# Questions at a nanobody interface: side chains against a strand-rich target

## The starting design and how it sits

The target is a putative restriction endonuclease domain-containing protein from Cyanophyceae; the sequence shown may be only one of its domains. The binder is a nanobody. Residues in both chains are numbered sequentially from the first one shown, not by an antibody scheme.

Target sequence: MIATPQPSFLTPQAYFEWEAQQDLRYEYFDGAVFAMTGGSIPHADIAFNMASLLRSRLQGRCKVRNSDAKVGVTDDGPFIYPDVSVTCDGRDRAAQRFSRYPCLIVEVMSPRACHQISQMTQAAM

Starting design: QVQLVESGGGLVQAGGSLRLSCAASGSISNINAMGWYRQAPGKERELVAAITIKGSTTYADSVKGRFTISRDNAKNTVYLQMNSLKPEDTAVYYCNFQGISLIDGEPEIFNYWGKGTPVTVSS

Predicted starting complex, target first:
């Protein structure tokens, strides 16, 4: 299950190849990988509700994606899996591995009894 | 206008422990990760430990099992508990907060660095 040691340093190319063979998804920056594990049920509910609200407000004008969609800050990383991402940009239509031009990234922060939303960016739209 | 304030460094005998702290003195939005790097004389700066906003951690092989990174979300503070210290752990330790923002429709990385806190481990 988890017998393979986590690598100490990967190039971006090696990260993609290594991640593809894993049972988990991994975020990546500065050569290091960071395992993604499931969130709590309340965290999942908040993330889903945020995604649902955004889809309703955007009415199909943009793609709203869950935490399965990788976002690349540059073509060489960092690579993250935000709880919700939104892209309205046609440049992401040809993307195979990650979204490059989101207009919104949402991370649900849920310290035990508190939930808050950290909006990471302002997009030019 | 954000300043990172490091504390907890100093001189310690081998086998001892230190706890480093790093607190942000301003508002930081869009934090993606926080971490500790170190640089020994004549060597390149290396990642020691990092923790993402989601709580996932990573450690350099040389410190696994001895060092523990943690954070306090309420205080925008990151900690490094350093146990079983060795002379090769001697370095200046730097705190790093990494943020990600979208500017003109593109993601950008913003890094905030502390000034460093020296740690010396005597044999």
């Amino acid at each position: 299950m988890i017998a393979t040691p986590q690598p100490s340093f990967l190039t971006p190319q090696a990260y993609f190849e290594w991640e593809a063979q894993q049972d988990l998804r991994y975020e990546y920056f500065d050569g290091a990988v960071f395992a993604m594990t499931g969130g709590s049920i309340p965290h999942a509910d908040i993330a889903f509700n945020m995604a649902s609200l955004l889809r309703s407000r955007l009415q199909g004008r943009c793609k709203v994606r869950n935490s399965d969609a990788k976002v690349g800050v540059t073509d060489d990383g960092p690579f993250i899996y935000p709880d919700v991402s939104v892209t309205c940009d046609g440049r992401d239509r040809a993307a195979q591995r990650f979204s490059r031009y989101p207009c919104l990234i949402v991370e649900v922060m849920s310290p035990r009894a508190c939930h808050q939303i950290s909006q990471m960016t302002q997009a030019a739209m | 206008q954000v300043q990172l304030v490091e504390s907890g460094g100093g001189l310690v005998q081998a086998g001892g422990s230190l706890r480093l702290s790093c607190a942000a003195s301003g508002s930081i939005s869009n934090i993606n990760a926080m971490g500790w790097y170190r640089q020994a004389p004549g060597k390149e700066r290396e990642l020691v430990a990092a923790i993402t906003i989601k709580g996932s951690t990573t450690y350099a092989d040389s410190v696994k099992g001895r060092f523990t990174i943690s954070r306090d979300n309420a205080k925008n503070t990151v900690y490094l508990q350093m146990n079983s210290l060795k002379p090769e752990d001697t370095a200046v330790y730097y705190c790093n907060f990494q943020g990600i923002s979208l500017i003109d429709g593109e993601p950008e990385i913003f890094n905030y660095w502390g000034k460093g806190t020296p740690v010396t481990v005597s044999s």

Every structure here is a computer model and every binding outcome is inferred from such models; nothing was measured. Whether any of these designs really binds is unknown.

In the starting model, CDR2 lies along target strands. Binder Ala50, Thr52, Ser56 and Thr58 all touch target Phe34, and the Ser56 side chain also hydrogen-bonds to the backbone of target Ala35. Nearby, binder Lys54 forms salt bridges with target Glu27 and Glu107. CDR1 contributes Ala33 against target Phe29, while framework Tyr37 hydrogen-bonds to target Asp30.

CDR3 covers a different patch. Binder Ile100, Pro107 and Ile109 meet target Val73 and its neighbours, and binder Leu102 reaches target Pro102, Cys103 and Leu104. The interface is therefore largely hydrophobic, with a charged spot at Lys54 and a few polar links. Each trial below changes the best design so far, beginning with this one.

## CDR2 on the strands, CDR3 on the loops

**Trial 1.** Classify the effect of T52A, in CDR2, on binding to the target as increased, decreased, or unchanged.

Prediction: Decreased. The starting design stays the best so far. Thr52 touches target Phe34, and Ala52 still does. Elsewhere, binder Asn30 loses target Met120 and Lys54 loses its packing against target Glu27. A likely reason is that the smaller alanine offers less surface to the aromatic ring.

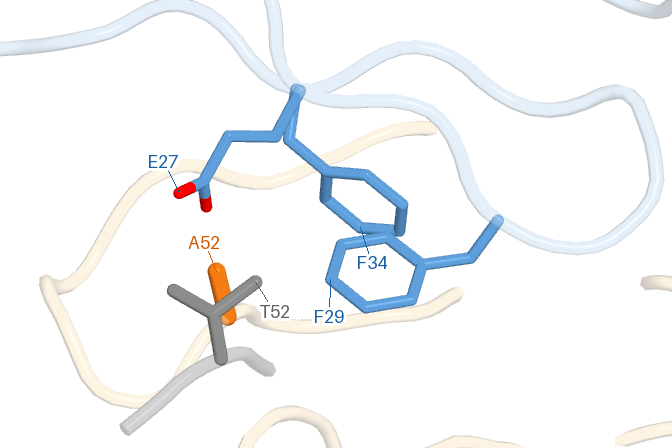
T52A in close-up, with the old side chain in gray, the new one in orange, and target Glu27, Phe29 and Phe34 in blue. In every panel, a dashed line is a polar contact in that particular model; only those that persist from model to model count as bonds in the text.

**Trial 2.** I'm planning to introduce S56Y in CDR2. What happens to binding?

Prediction: Binding decreases, and by a large margin, so the starting design is kept. Ser56 sits against target Phe34 and hydrogen-bonds to the backbone of Ala35. With Tyr56 the model no longer places the binder reliably, so its new contacts can't be read. The probable problem is bulk: tyrosine is far larger than the serine it replaces.

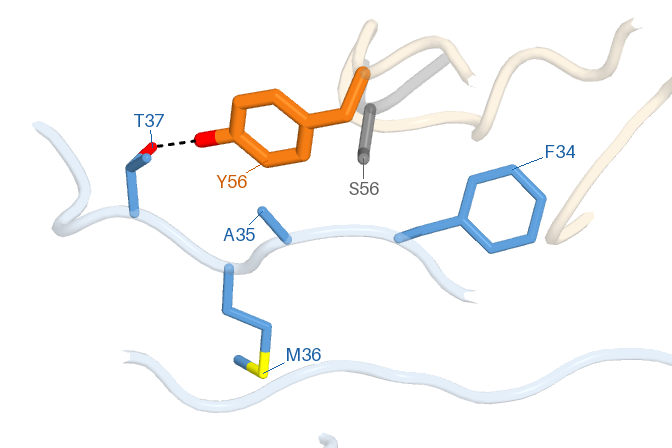
S56Y in close-up, with target Phe34, Ala35, Met36 and Thr37.

**Trial 3.** Is L102M, in CDR3, something I'd regret ordering, binding-wise?

Prediction: Not really; binding is about unchanged, and the starting design remains the best so far. Leu102 touches target Pro102, Cys103, Leu104 and Gln122, whereas Met102 keeps only Cys103. That narrower contact would suggest a loss, so the contacts don't explain the result. Both side chains are hydrophobic and similar in size, which may be why the swap is tolerated.

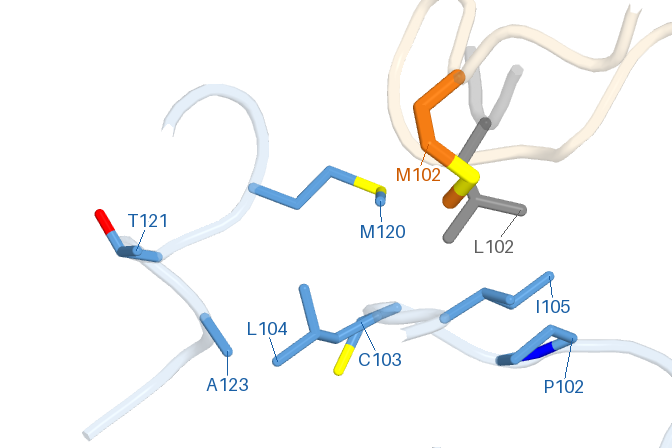
L102M in close-up, with target Pro102, Cys103, Leu104, Ile105, Met120, Thr121 and Ala123.

**Trial 4.** Will the target be bound less tightly after P107M, also in CDR3?

Prediction: No, more tightly. The design carrying P107M becomes the best so far. Pro107 contacts target Val73, Arg100 and Pro102; Met107 keeps all of these and adds Val71. Binder Glu106 meanwhile loses target Tyr101, apparently at little cost. The longer, hydrophobic methionine probably covers more of this patch than proline can.

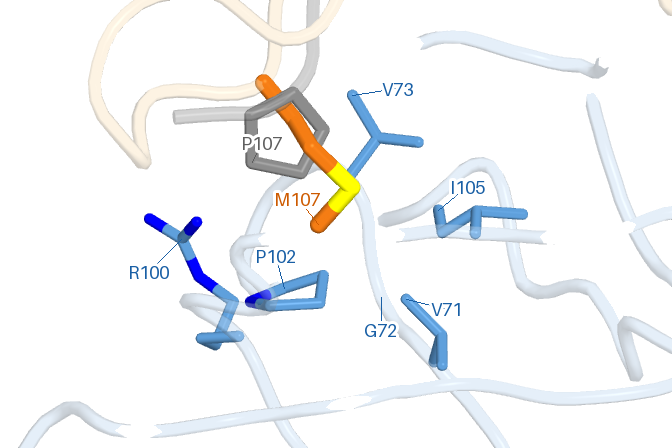
P107M in close-up, with target Val71, Gly72, Val73, Arg100, Pro102 and Ile105.

## From the CDR1 edge back to the loops

**Trial 5.** Would it be possible for you to tell me how binding shifts, if at all, with the S29I variant of this binder?

Prediction: It doesn't shift noticeably. The P107M design stays the best so far. Position 29, in CDR1, has no steady contact with the target as serine or as isoleucine, which plausibly explains the indifference. Small rearrangements occur elsewhere: binder Gln98 takes over the hydrogen bond to target Asp30 from Tyr37, and Asn32 meets target Phe29.

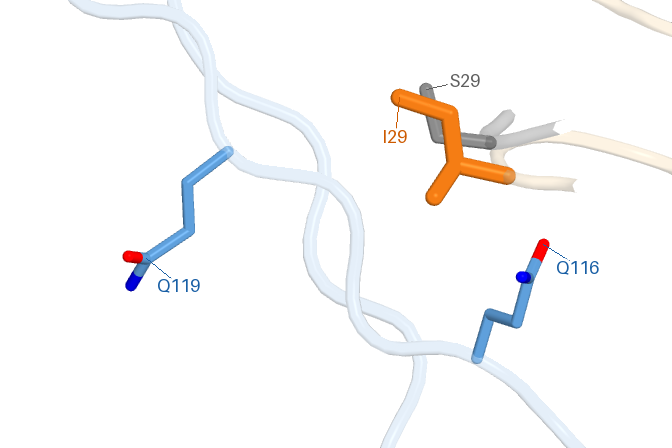
S29I in close-up, with target Gln116 and Gln119.

**Trial 6.** Classify the effect of M107A on binding to the target as increased, decreased, or unchanged.

Prediction: Decreased. Met107 is retained in the best design so far. It touches target Val71, Val73, Arg100 and Pro102, while Ala107 reaches only Val73. Binder Leu102 gains target Ile105, but that doesn't appear to compensate. Alanine is probably too short to cover this patch.

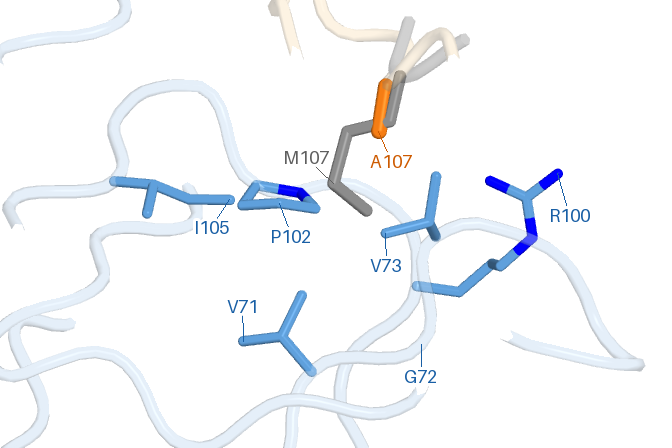
M107A in close-up, with target Val71, Gly72, Val73, Arg100, Pro102 and Ile105.

**Trial 7.** I'm planning to introduce T58V in CDR2. What happens to binding?

Prediction: Binding stays put, more or less, and the best design so far is still the one with P107M alone. Thr58 touches target Ala32 and Phe34; Val58 keeps Phe34 and loses Ala32. Valine and threonine are close in size, so the exchange likely costs little, and the threonine hydroxyl seems dispensable here.

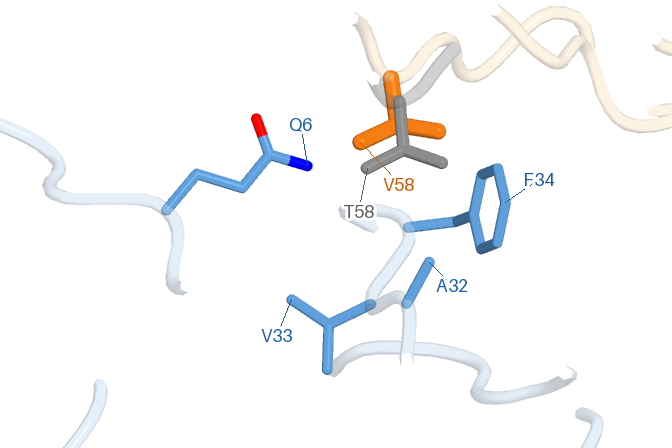
T58V in close-up, with target Gln6, Ala32, Val33 and Phe34.

**Trial 8.** Is S56V something I'd regret ordering, binding-wise?

Prediction: Probably; binding gets worse, and Ser56 stays in the best design so far. Val56 still touches target Phe34 but drops the hydrogen bond to the backbone of Ala35. Valine has no polar group with which to make that bond, a likely reason for the loss. Binder Asp61 also gives up its hydrogen bond to target Ser8, though the same happens in trials 5 and 7 without harm.

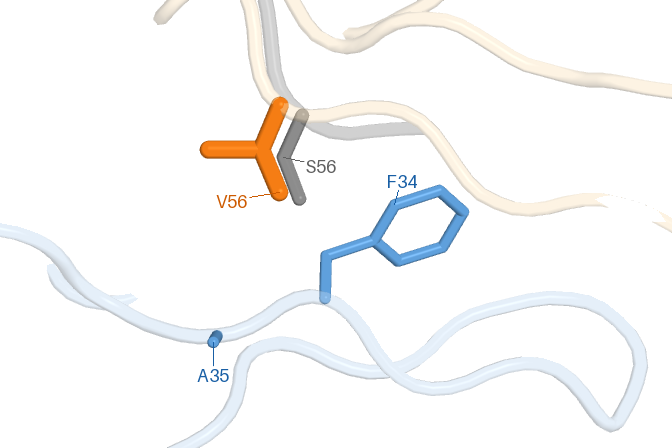
S56V in close-up, with target Phe34 and Ala35.

**Trial 9.** Will the target be bound less tightly after L102N?

Prediction: Yes, less tightly. The P107M design is kept. In it, Leu102 touches target Cys103 and Thr121. Asn102 touches Gln6 instead, and the whole binder settles differently. Binder Ile100 loses target Ile80, and Met107 loses Arg100. Asparagine's polarity is probably a poor match for a site where leucine and methionine are both accepted.

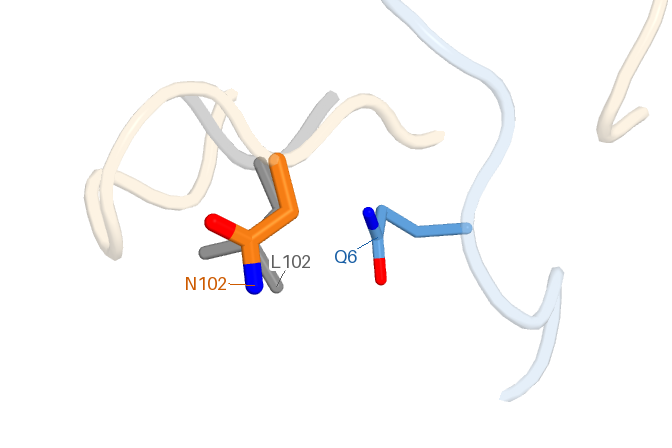
L102N in close-up, with the old binder laid onto the new pose and target Gln6 drawn.

## The charged spot and its hydrophobic surroundings

**Trial 10.** Would it be possible for you to tell me how binding shifts, if at all, with the K54S variant of this binder?

Prediction: It shifts sharply downward, and Lys54 stays in the best design so far. That lysine lies against target Glu27 and Met36 and forms salt bridges with Glu27 and Glu107. With Ser54 the model finds no dependable placement for the binder. Serine is short and uncharged, so it can't replace those salt bridges, which probably matters most.

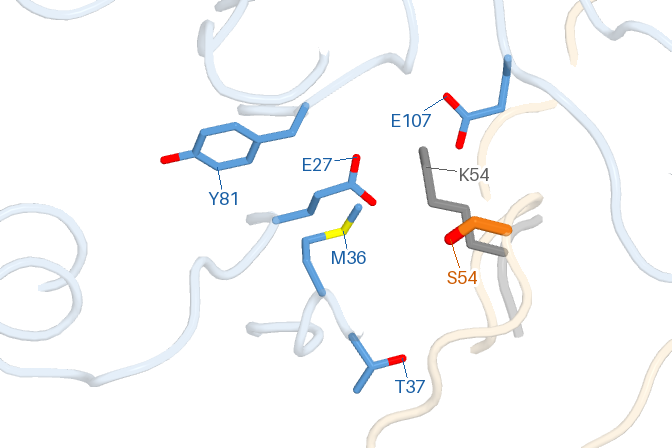
K54S in close-up, with target Glu27, Met36, Thr37, Tyr81 and Glu107.

**Trial 11.** Classify the effect of T58D on binding to the target as increased, decreased, or unchanged.

Prediction: Decreased, by a large margin. The best design so far keeps Thr58. Asp58 still touches target Phe34 but loses Ala32. Val58 in trial 7 loses Ala32 too, without a penalty, so that contact isn't the explanation. The likelier cause is the negative charge, which suits a hydrophobic spot badly.

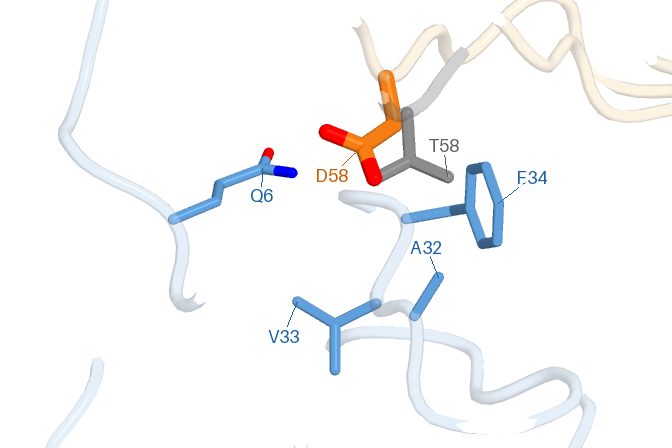
T58D in close-up, with target Gln6, Ala32, Val33 and Phe34.

**Trial 12.** I'm planning to introduce S56F. What happens to binding?

Prediction: Binding decreases, and the P107M design remains the best so far. Ser56 has target Phe34 and the backbone of Ala35; Phe56 leaves both for Glu27, Met36 and Thr37. Binder Lys54 is displaced from its packing against Glu27 and Met36, although it gains a salt bridge with Asp83. The large ring is probably too big for serine's place.

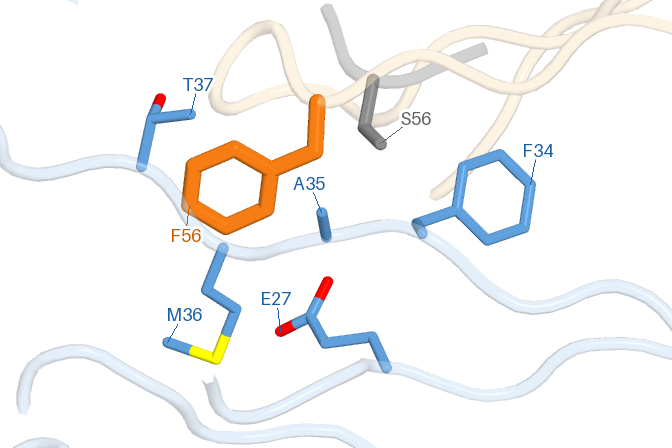
S56F in close-up, with target Glu27, Phe34, Ala35, Met36 and Thr37.

**Trial 13.** Is I100S, in CDR3, something I'd regret ordering, binding-wise?

Prediction: Probably; binding gets much worse, so Ile100 stays in the best design so far. Ile100 touches target Val73, Ile80 and Met120, while Ser100 keeps only Val73. Binder Met107 also loses target Val71. A small polar side chain likely fills this hydrophobic site poorly.

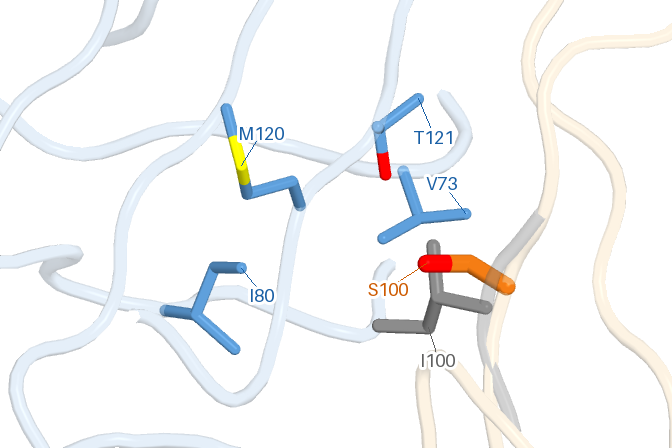
I100S in close-up, with target Val73, Ile80, Met120 and Thr121.

**Trial 14.** Will the target be bound less tightly after K54R?

Prediction: Yes, less tightly, and Lys54 is kept in the best design so far. Arg54 retains the positive charge, the salt bridge with target Glu107 and contact with Met36. It adds a salt bridge with Asp83 and a hydrogen bond to the backbone of Tyr81, but loses Glu27. Charge alone seems insufficient; arginine's larger, differently shaped end may suit this spot less well.

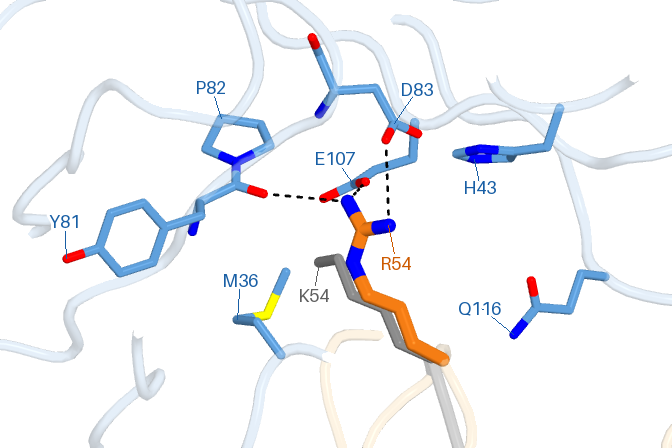
K54R in close-up, with target Met36, His43, Tyr81, Pro82, Asp83, Glu107 and Gln116.

## CDR1 beside the phenylalanines, and its neighbours

**Trial 15.** Would it be possible for you to tell me how binding shifts, if at all, with the A33L variant of this binder?

Prediction: It shifts upward. The design with P107M and A33L becomes the best so far. Ala33 touches target Phe29; Leu33 touches both Phe29 and Phe34. The binder also settles somewhat differently, bringing framework Asn73 against target Met109. Leucine's larger hydrophobic surface is a plausible source of the gain, though the shift in pose makes the cause less certain.

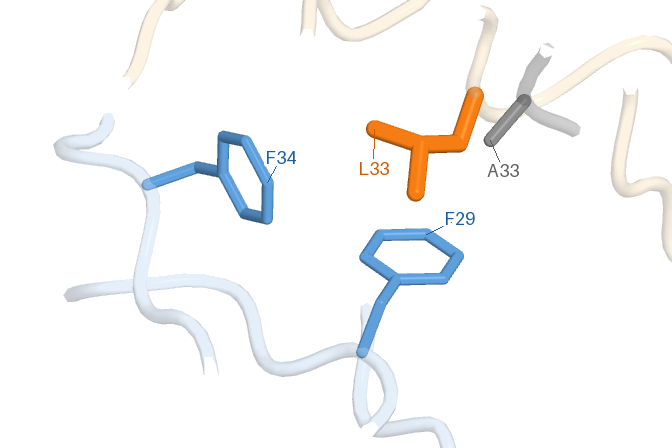
A33L in close-up, with target Phe29 and Phe34.

**Trial 16.** Classify the effect of S56V, now beside Leu33, on binding to the target as increased, decreased, or unchanged.

Prediction: Decreased, this time by a large margin. The design with P107M and A33L is kept. Val56 touches target Phe34 and Ala35, but the hydrogen bond to Ala35's backbone is gone and the pose shifts. As in trial 8, the missing polar group is the likely reason. The contacts don't show why the loss is larger here.

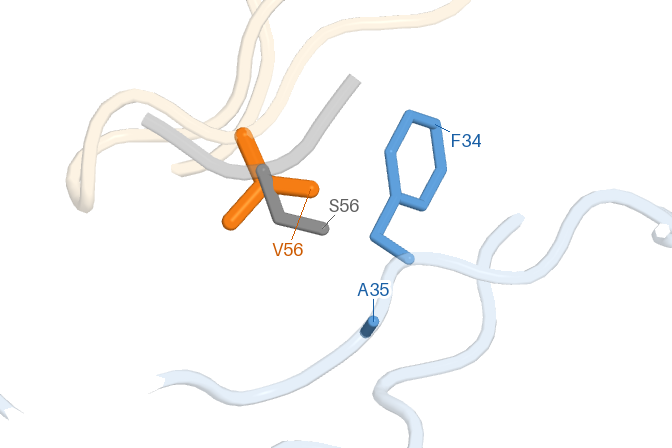
S56V in close-up, with target Phe34 and Ala35.

**Trial 17.** I'm planning to introduce L102Y. What happens to binding?

Prediction: Binding stays put, roughly, and the best design so far keeps Leu102. Leu102 touches target Cys103 and Leu104. Tyr102 keeps Cys103, adds Pro102, Thr121, Gln122 and Ala123, and hydrogen-bonds to the backbone of Pro102. Such a broad set of contacts might suggest a gain, but none is predicted, and the contacts don't say why.

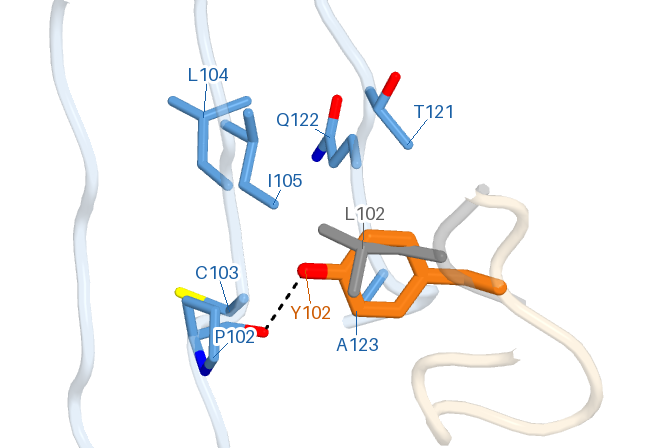
L102Y in close-up, with target Pro102, Cys103, Leu104, Ile105, Thr121, Gln122 and Ala123.

## What this target wants from a binder

The overall best design carries P107M and A33L, and is predicted to bind far better than the starting design.

Final design: QVQLVESGGGLVQAGGSLRLSCAASGSISNINLMGWYRQAPGKERELVAAITIKGSTTYADSVKGRFTISRDNAKNTVYLQMNSLKPEDTAVYYCNFQGISLIDGEMEIFNYWGKGTPVTVSS

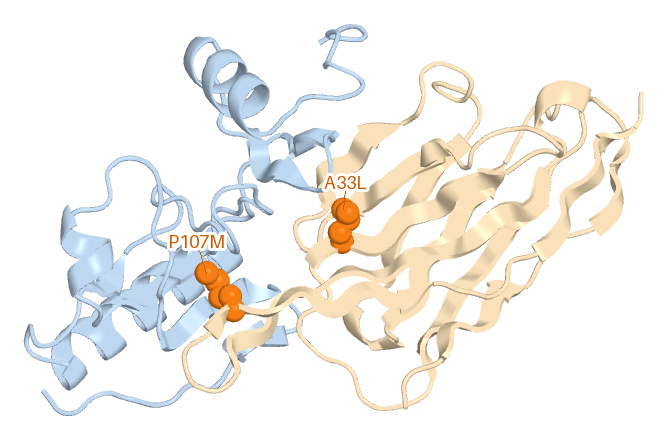
The whole final complex, with the target in pale blue, the binder in pale orange, and the side chains that differ from the start as orange spheres.

The predictions favor a binder that covers target Phe29 and Phe34 with hydrophobic surface while keeping a few exact polar contacts. At position 33, leucine is favored over alanine. Position 56 calls for a small side chain that can hydrogen-bond to the backbone of target Ala35: serine is preferred to valine, phenylalanine and tyrosine. Position 58 accepts threonine or valine beside Phe34, but not aspartate. At position 52, threonine is favored over alanine, the only alternative tried.

Position 54 needs lysine, placed between target Glu27 and Glu107. Serine lacks the charge, and arginine keeps it yet still does worse.

In CDR3, the predictions favor a long hydrophobic side chain at 107, where methionine outdoes both proline and alanine, and isoleucine over serine at 100. Position 102 is more forgiving: leucine, methionine and tyrosine come out about equal, while asparagine is worse. Position 29 offers little to gain from the one change tried.

What to avoid is bulk at 56, negative charge at 58, and small or polar side chains where CDR3 meets the hydrophobic patch around target Val73. A longer list of contacts is no guarantee of tighter predicted binding, as tyrosine at 102 shows.